The target is the WWE domain of the human E3 ubiquitin-protein ligase DTX1.

Target sequence: NFYDPSSAPGKGIVWEWENDGGAWTAYDMDICITIQNAYEKQHPWLDLSSLGFCYLIYFNSMSQMNRQTRRRRRLRR

Starting antibody Fv: VH: EVQLVQSGAEVKKPGESLKISCKGSGYDFTAHQVAWVRQMPGKGLEWMGMIWPYFSDTRYSPSFQGQVTISADKSITTAYLQWSSLKASDTAMYYCARKTGIDDDTWAYWGQGTLVTVSS VL: DIVMTQTPLSSPVTLGQPASISCRSSQSLLDGIDINWLSWLQQRPGQPPRLLIYKASDRFSGVPDRFSGSGAGTDFTLKISRVEAEDVGVYYCMQTGYPSDTFGGGTKVEIK

The two are predicted to dock like this:
């Protein structure tokens, strides 16, 4: 349970993923807050299914994985 | 062919600064994290930290946070490990390692090692 | 930090016989899609580490099939089906799932 919009990491931090064209797409703000809070608590990975998205976030590789297709994409902060 | 070539052995005195290097070739240097690993004489391996060169984003093991600086120069495809003031306890072999791509996400490629000796 | 515990510390083995090395992590290395983020490395005398196994059981390119990895969660095993002279060295498990990767203490394999 990492969503806390009142936390300092939830203010102004943007996480992005690399799309097929090589451009970077920002996650919605509530997702960014969730990712940032998990990252700061040193969680090894984050399952976004509680937010309705079929993705895992891997902090050690800085990647997103689609749970259904196993397709991985780079992340950045 | 992926290669990581490290700088040569160093003999230093306590209090001196040092910067050792790991030059990557045969791949897109910015696309892969590079880690530094310490091996003290007769001891096992210790992960020190890593850098993602594209973003200059670093992470350190808690044991090494504040003890060393990891950096990279993308223009010459080189990662660095740096001490501002060496201690005798820094005597060790230092390896760099590169991750595979995000699909396998493992430390598959290793440099030859740089022996650092710190003594009076 | 995740503690990785290897047993035995030393494994003297008769040439041609099997060797088995155990690694236990303080936390599960299994992720939400059943991947175990555990690797095995070999370090021959005087050489840098070499990747043998990743994701608990996948052999890296060029690694002989006498090396196999198994296990899940917190308990993992590296097996060498028939030890050869070139297999002498120290073997390390390594977790890469949690930030701040950590190594086991190593297991020395030697010919007796």
């Amino acid at each position: 349970n990492f969503y806390d919009p009142s936390s300092a990491p939830g203010k102004g931090i943007v996480w992005e993923w690399e799309n097929d064209g090589g451009a970077w797409t920002a996650y919605d703000m509530d997702i960014c807050i969730t990712i940032q809070n998990a990252y700061e608590k040193q969680h090894p990975w984050l399952d976004l299914s509680s937010l309705g998205f079929c993705y895992l976030i891997y902090f050690n590789s800085m990647s997103q994985m689609n749970r259904q297709t196993r397709r991985r994409r780079r992340l950045r902060r | 062919e992926v290669q990581l070539v490290q700088s040569g052995a160093e003999v230093k005195k306590p209090g001196e600064s040092l910067k050792i290097s790991c030059k990557g070739s045969g791949y897109d240097f910015t696309a892969h994290q590079v880690a530094w690993v310490r091996q003290m004489p007769g001891k096992g391996l210790e992960w020190m930290g890593m850098i993602w060169p594209y973003f200059s984003d670093t992470r350190y093991s808690p044991s090494f946070q504040g003890q060393v600086t990891i950096s990279a120069d993308k223009s010459i495809t080189t990662a660095y490990l740096q001490w501002s003031s060496l201690k005798a306890s820094d005597t060790a072999m230092y390896y760099c390692a590169r991750k595979t791509g995000i699909d396998d996400d493992t430390w598959a490629y290793w440099g030859q090692g740089t022996l650092v000796t710190v003594s009076s | 930090d995740i503690v990785m515990t290897q047993t035995p510390l030393s494994s003297p083995v008769t040439l041609g016989q099997p060797a088995s090395i155990s690694c236990r992590s303080s936390q599960s290395l299994l992720d939400g899609i059943d991947i175990n983020w555990l690797s095995w490395l070999q370090q021959r005398p005087g050489q840098p580490p070499r990747l043998l196994i990743y994701k608990a059981s996948d052999r890296f390119s060029g690694v002989p099939d006498r090396f196999s990895g198994s296990g899940a969660g917190t308990d993992f095993t590296l097996k060498i089906s028939r030890v050869e002279a070139e297999d002498v060295g120290v073997y390390y498990c390594m977790q890469t799932g949690y930030p701040s990767d950590t190594f086991g203490g190593g297991t020395k394999v030697e010919i007796k």

All structures and binding effects described here are computed predictions, not laboratory measurements.

The first design combines H:F55I, H:I102P and H:D105S, and it fares as poorly in silico as the start. Neither antibody settles into a credible binding mode, so the start remains the reference, the best design so far and the base for new swaps. H: and L: mark the heavy and light chains, each numbered sequentially; unprefixed residues belong to the target.

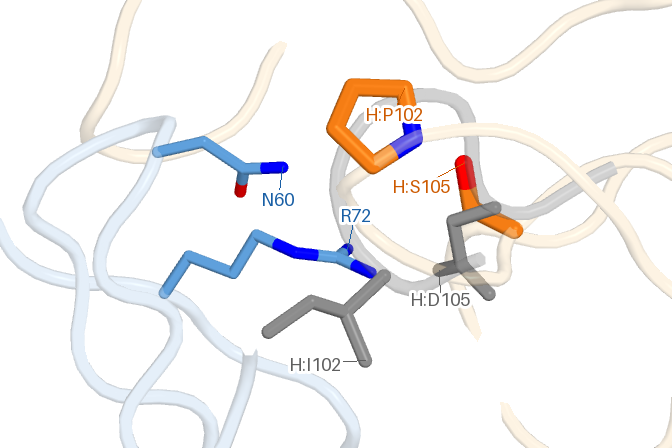
H:I102P and H:D105S near Asn60 and Arg72, with the old binder overlaid on the new pose, old side chains gray, new ones orange and target residues blue. The close-ups each come from a single predicted structure, whose polar contacts are dashed; some don't hold up in repeat predictions, and the text doesn't count them.

H:Y54K trades an aromatic ring in CDR-H2 for a positive charge and brings no predicted gain. The antibody's placement stays uncertain.

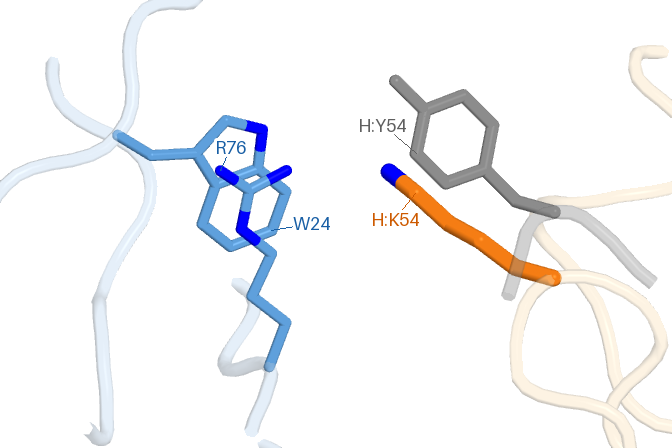
H:Y54K beside Trp24 and Arg76.

Together, H:I102G, H:D105P and L:W37Y leave predicted binding just as poor. Glycine loosens a backbone and proline restricts it, but this remodelling of CDR-H3, with a smaller ring in CDR-L1, yields no dependable interface.

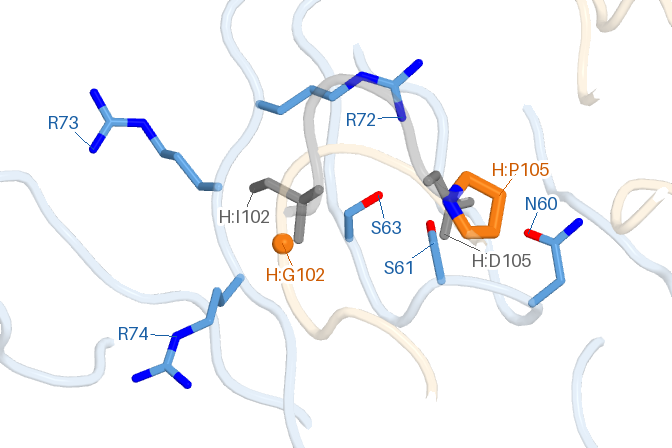
H:I102G and H:D105P with Asn60, Ser61 and Arg72 to Arg74.

The combination of H:W52F, L:I35V and L:T96N is predicted to be roughly neutral. Two hydrophobic side chains shrink and a hydroxyl gives way to an amide, yet there are still no trustworthy contacts to compare.

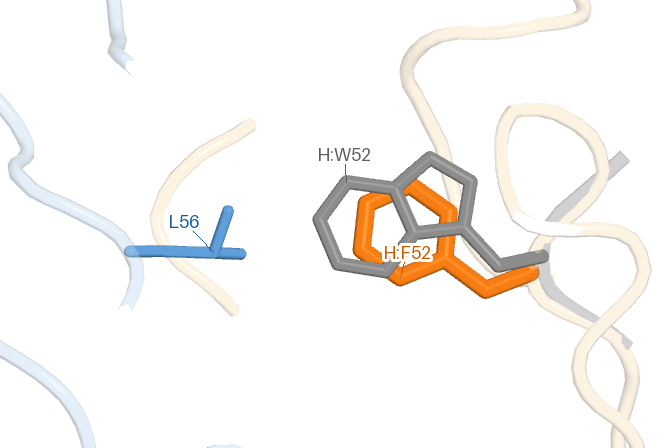
Overlay of H:W52F near Leu56.

With L:D31Y and L:P99S, the design does as poorly in silico as the reference. Replacing a CDR-L1 acid with a ring and freeing the CDR-L3 backbone leaves the binding mode unresolved.

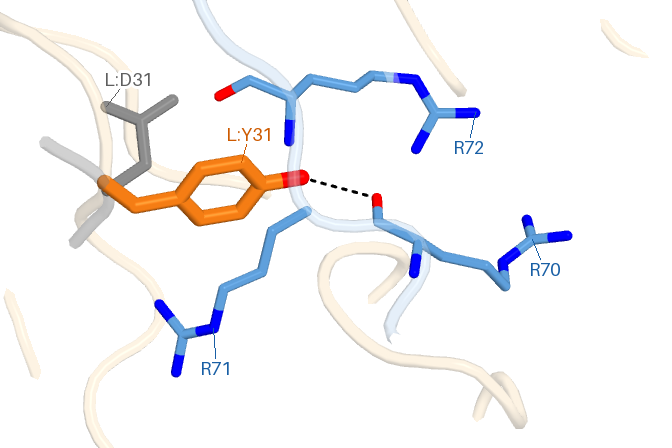
Overlay of L:D31Y near Arg70, Arg71 and Arg72.

H:R59Q, H:D105Q and L:P99S leave predicted affinity about where it was. Two opposite charges become neutral amides, and the antibody again finds no convincing position.

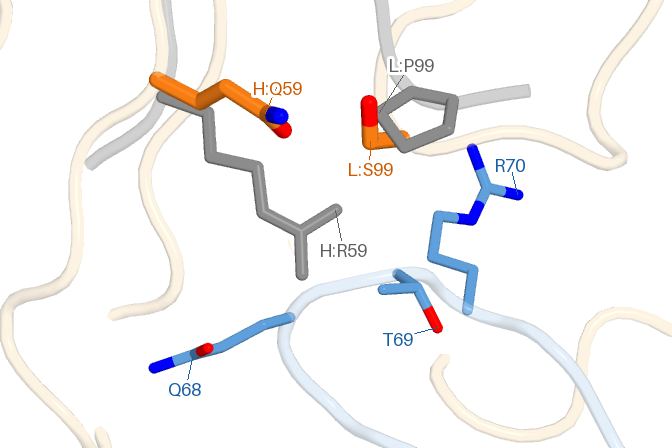
Overlay of L:P99S and H:R59Q near Gln68, Thr69 and Arg70.

L:D101E lengthens a CDR-L3 acid by one methylene and is predicted to be neutral. The complex remains too uncertain to interpret.

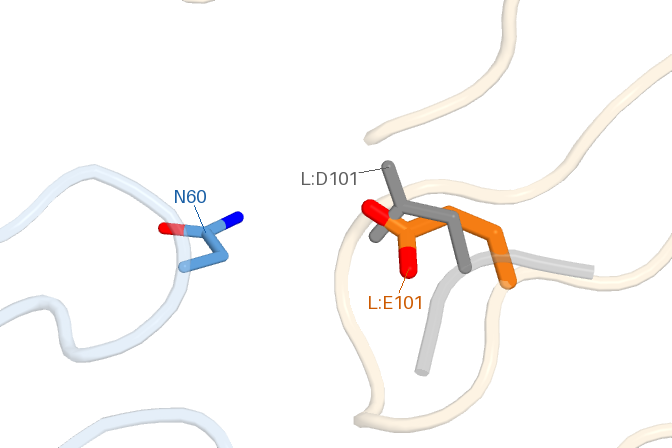
L:D101E beside Asn60.

H:H32Y, L:G32P and L:G97L together bring a large predicted gain, and this design becomes the reference. Where no contacts could be assigned before, L:Pro32 now rests against Trp45 and Leu56, and L:Leu97 against Pro44 and Trp45. H:Tyr32 makes no lasting contact. Glycine has no side chain to bury, so the new light-chain residues plausibly help by covering this nonpolar patch, with proline perhaps also steadying CDR-L1. Because the swaps arrive together, none can take the credit alone.

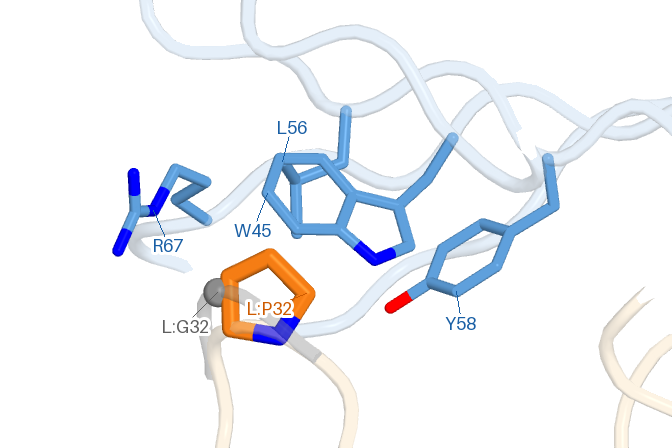
L:G32P with Trp45, Leu56, Tyr58 and Arg67.

The pair H:W52Y and H:Y54K is predicted to be neutral and is not kept. H:Trp52 lies against Met62 and Arg74; tyrosine gives up Met62 but adds a hydrogen bond to Arg74. H:Tyr54 only grazes Trp24 and Arg76, whereas lysine forms a salt bridge with Glu18. H:Phe55 also moves from Arg76 to Glu18, so the loop seems to exchange one set of interactions for another of similar worth.

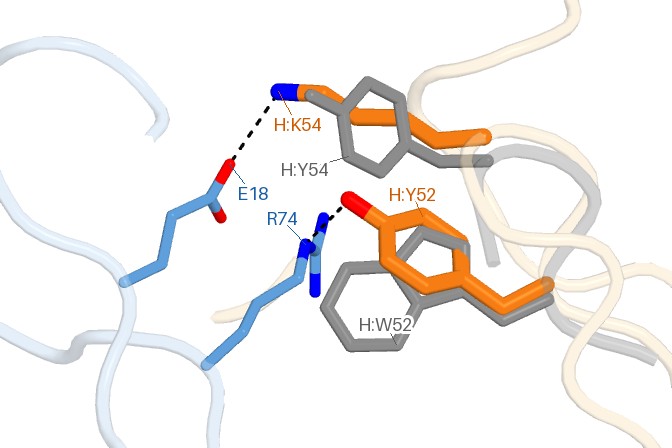
Overlay of H:W52Y and H:Y54K with Glu18 and Arg74.

With H:Q33Y, H:F55I and H:R59T, predicted affinity hardly changes, and the reference stands. H:Tyr33 remains peripheral, like the glutamine before it. Isoleucine gives up the packing of H:Phe55 against Trp24 and Arg76, merely brushing the latter, and threonine loses the hydrogen bonds of H:Arg59 to Asn60 and the Phe59 backbone. New contacts from H:Trp52 and H:Tyr54 to Trp24 may compensate.

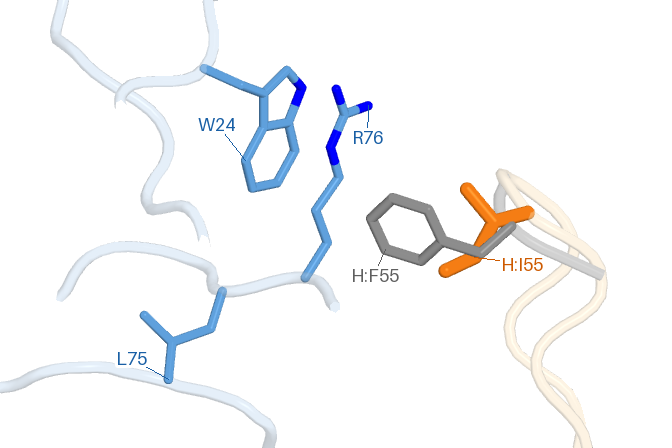
H:F55I with Trp24, Leu75 and Arg76.

L:S100P is predicted to be deleterious and is dropped. Neither residue holds a contact with the target, so the effect is probably indirect, perhaps through proline constraining CDR-L3. Despite some new contacts elsewhere, H:Trp52 parts from Arg74, H:Phe55 from Trp24 and L:Trp37 from Arg72.

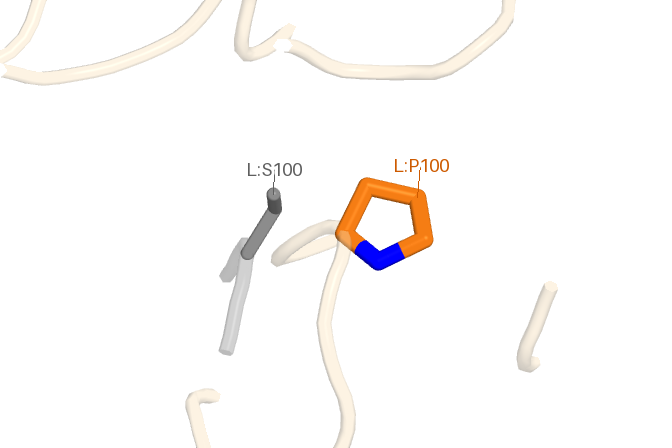
L:S100P, with no target residue close enough to draw.

L:Y98W is predicted to be tolerated, with no gain over the reference. Either ring sits against Pro44, suggesting that extra aromatic area adds little here. The contacts lost in the previous design disappear here too, so their loss alone cannot explain that result.

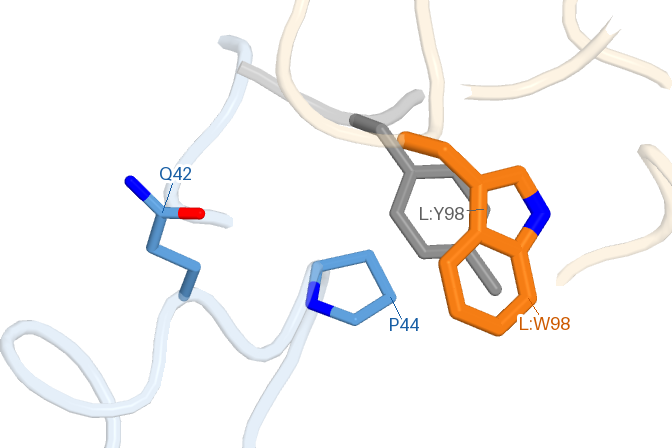
L:Y98W beside Gln42 and Pro44.

H:T100L gives a slight predicted loss and is set aside. Neither threonine nor leucine engages the target steadily. Nearby, H:Ile102 leaves Arg72 and Arg73, while H:Asp103 gains contact with Arg72 and H:Gln33 with Ser61. The bulkier residue may nudge CDR-H3 into a marginally poorer fit.

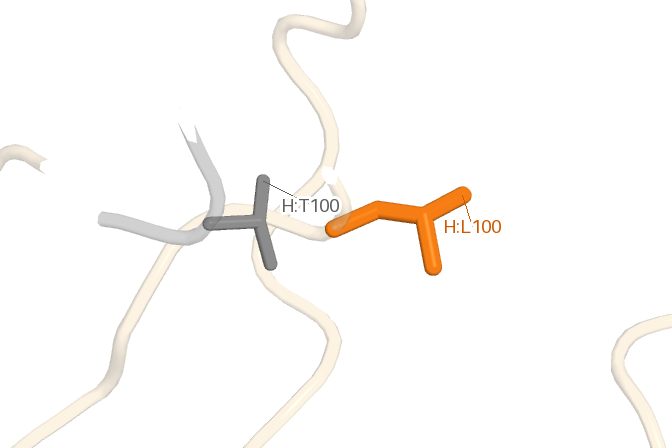
H:T100L, with no target residue in drawing range.

The design carrying H:W52F, H:K99Y and L:L97F underperforms the reference in silico, and the antibody shifts on the target. H:Phe52 keeps Met62 but meets Tyr39 in place of Arg74. H:Tyr99 leans on Asn60 and Ser61 without the lysine's hydrogen bond to the Asn60 backbone, and L:Phe97 retains Trp45 but loses Pro44. H:Phe55 also comes away from Trp24 and Arg76. The new rings may fit the earlier arrangement badly, though their effects cannot be separated.

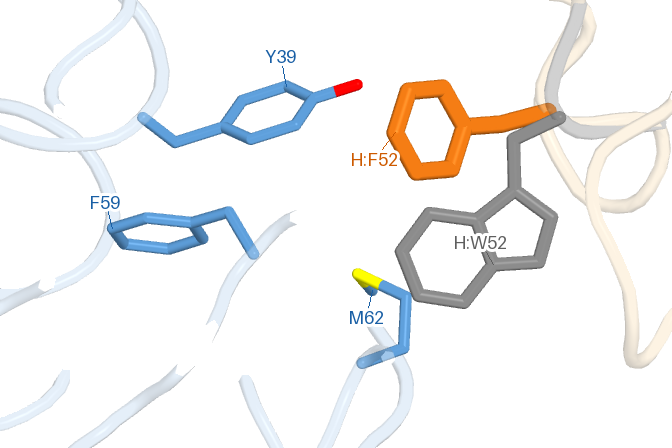
Overlay of H:W52F with Tyr39, Phe59 and Met62.

With H:Q33T and H:D105N, predicted affinity rises, and both swaps enter the reference. The old residues touch Ser61, H:Gln33 only faintly, while neither replacement has a persistent contact in this model. H:Lys99, however, gains a hydrogen bond to Asn60. A shorter side chain and the removal of a negative charge might leave that lysine better placed, but the contacts explain the gain only in part.

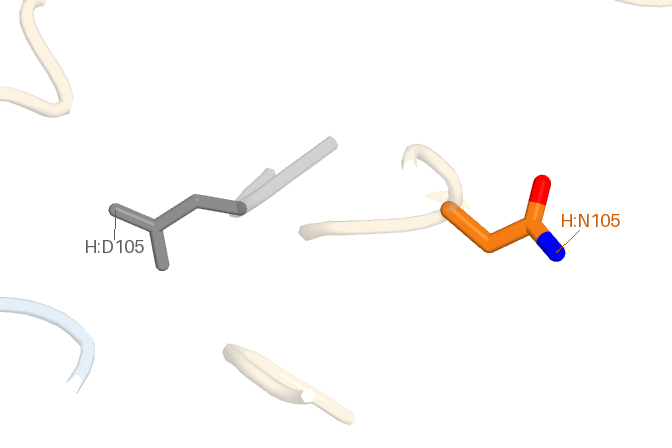
Overlay of H:D105N, with no target residue near enough to show.

H:R59M, H:D103W and L:Y98N are predicted to be severely damaging and are discarded. In the reference, H:Arg59 skims Phe59, Asn60 and Met62, the H:Asp103 backbone hydrogen-bonds to Arg72, and L:Tyr98 covers Pro44. After the swaps, no reliable binding mode remains. Losing the ring at Pro44, or putting a bulky indole where an acid faces the target's arginines, could each contribute.

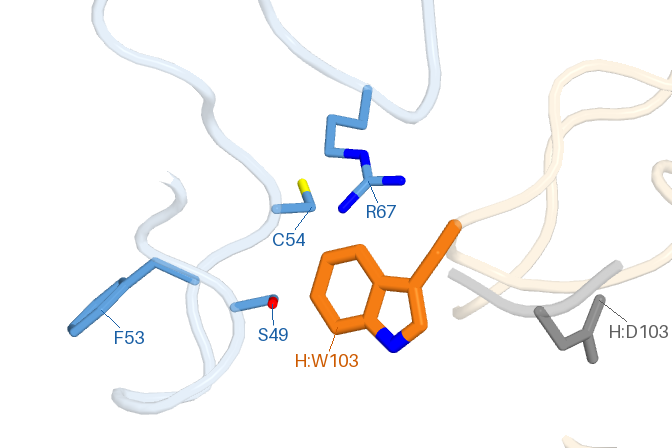
Overlay of H:D103W with Ser49, Phe53, Cys54 and Arg67.

Under H:Y54K, L:P32G and L:S100P, predicted affinity falls sharply, so the reference stays. The antibody can no longer be placed with confidence. Glycine removes the proline ring that meets Trp45, Asp47 and Leu56, whereas H:Tyr54 and L:Ser100 have little or no contact to lose. This fits an anchoring role for L:Pro32, although L:S100P already carries a predicted cost by itself.

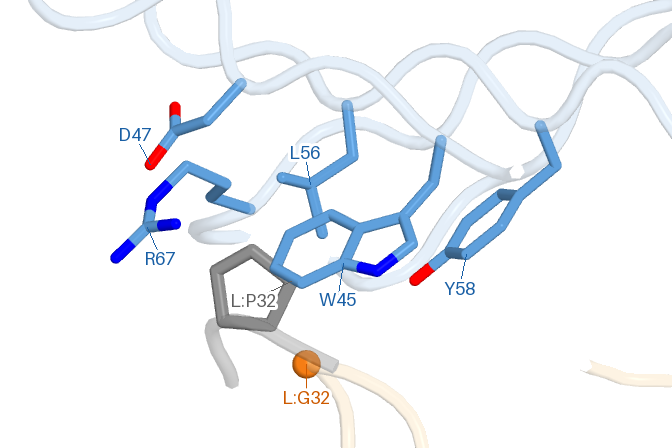
L:P32G with Trp45, Asp47, Leu56, Tyr58 and Arg67.

H:G101P is predicted to be slightly beneficial and joins the reference. The glycine lightly brushes Ser61 and Arg72, and proline has no stable contact of its own. Along the loop, H:Asp103 gains a salt bridge with Arg72 while H:Ile102 loses Arg74. Proline may favor a CDR-H3 shape that presents the acid to the arginine.

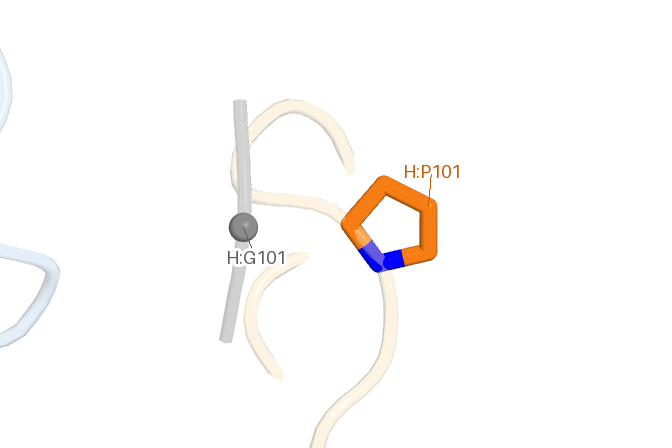
H:G101P, with no target residue close enough to appear.

Pairing L:L30W with L:W37G produces a large predicted loss. L:Leu30 scarcely reaches Trp45, while L:Trp30 presses against it and adds a hydrogen bond through its own backbone. Glycine, however, removes the contact of L:Trp37 with Arg72, and elsewhere H:Trp52 leaves Trp24 and H:Ile102 leaves Arg73. An indole suits arginine's flat, charged end and may also support neighboring loops, so its removal plausibly outweighs the new contacts.

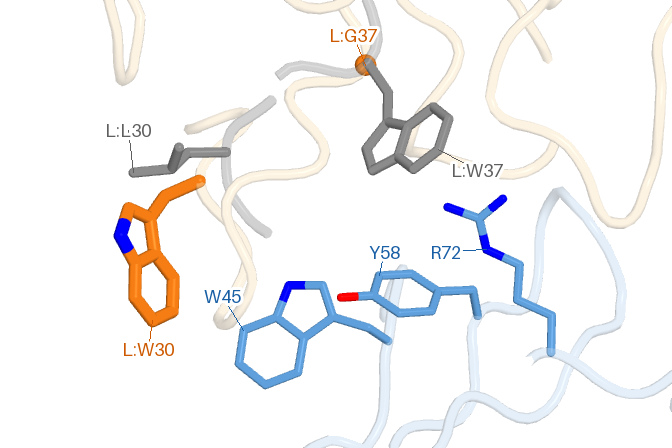
L:L30W and L:W37G with Trp45, Tyr58 and Arg72.

The best design overall carries H:H32Y, H:Q33T, H:G101P, H:D105N, L:G32P and L:G97L. It far outperforms the start in silico, and its interface is predicted with moderate confidence.

Final sequence: VH: EVQLVQSGAEVKKPGESLKISCKGSGYDFTAYTVAWVRQMPGKGLEWMGMIWPYFSDTRYSPSFQGQVTISADKSITTAYLQWSSLKASDTAMYYCARKTPIDDNTWAYWGQGTLVTVSS VL: DIVMTQTPLSSPVTLGQPASISCRSSQSLLDPIDINWLSWLQQRPGQPPRLLIYKASDRFSGVPDRFSGSGAGTDFTLKISRVEAEDVGVYYCMQTLYPSDTFGGGTKVEIK

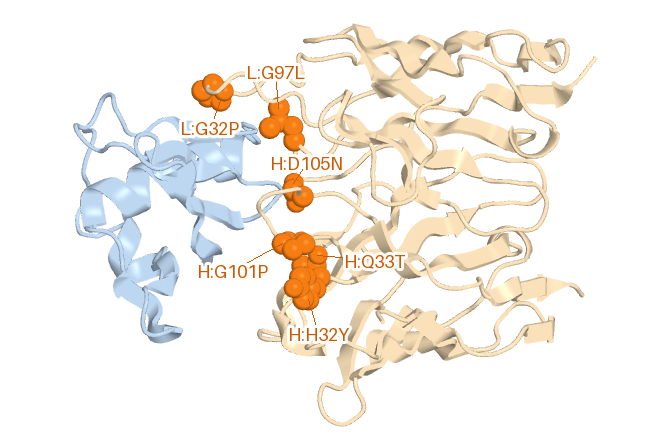
The final complex, with the target pale blue, the binder pale orange and side chains that differ from the start as orange spheres.

Against this target, the predictions favor compact nonpolar side chains over Pro44, Trp45 and Leu56, supplied by L:Pro32 and L:Leu97, with tyrosine or tryptophan at L:98. Around them, L:Asp31 hydrogen-bonds to Tyr58, L:Ile33 meets Met65 and Arg70, and L:Pro99 covers Phe59. Asn60 calls for polar partners: in the final model it hydrogen-bonds with H:Arg59, H:Lys99, L:Asp101, the L:Tyr98 backbone and now also H:Asn105.

Along the target's arginine-rich stretch, the models favor an acid supported by hydrophobic surfaces. H:Asp103 pairs with Arg72, flanked by H:Ile102 and L:Trp37, and proline at H:101 helps slightly. H:Trp52 and H:Phe55 cover Trp24, Arg74 and Arg76, though this CDR-H2 edge accepts alternatives.

The predictions argue against proline at L:100 and, mildly, leucine at H:100. On evidence from combined swaps only, they also discourage glycine at L:32 or L:37, bulky rings at H:99, H:103 or L:97, and loss of the ring at L:98.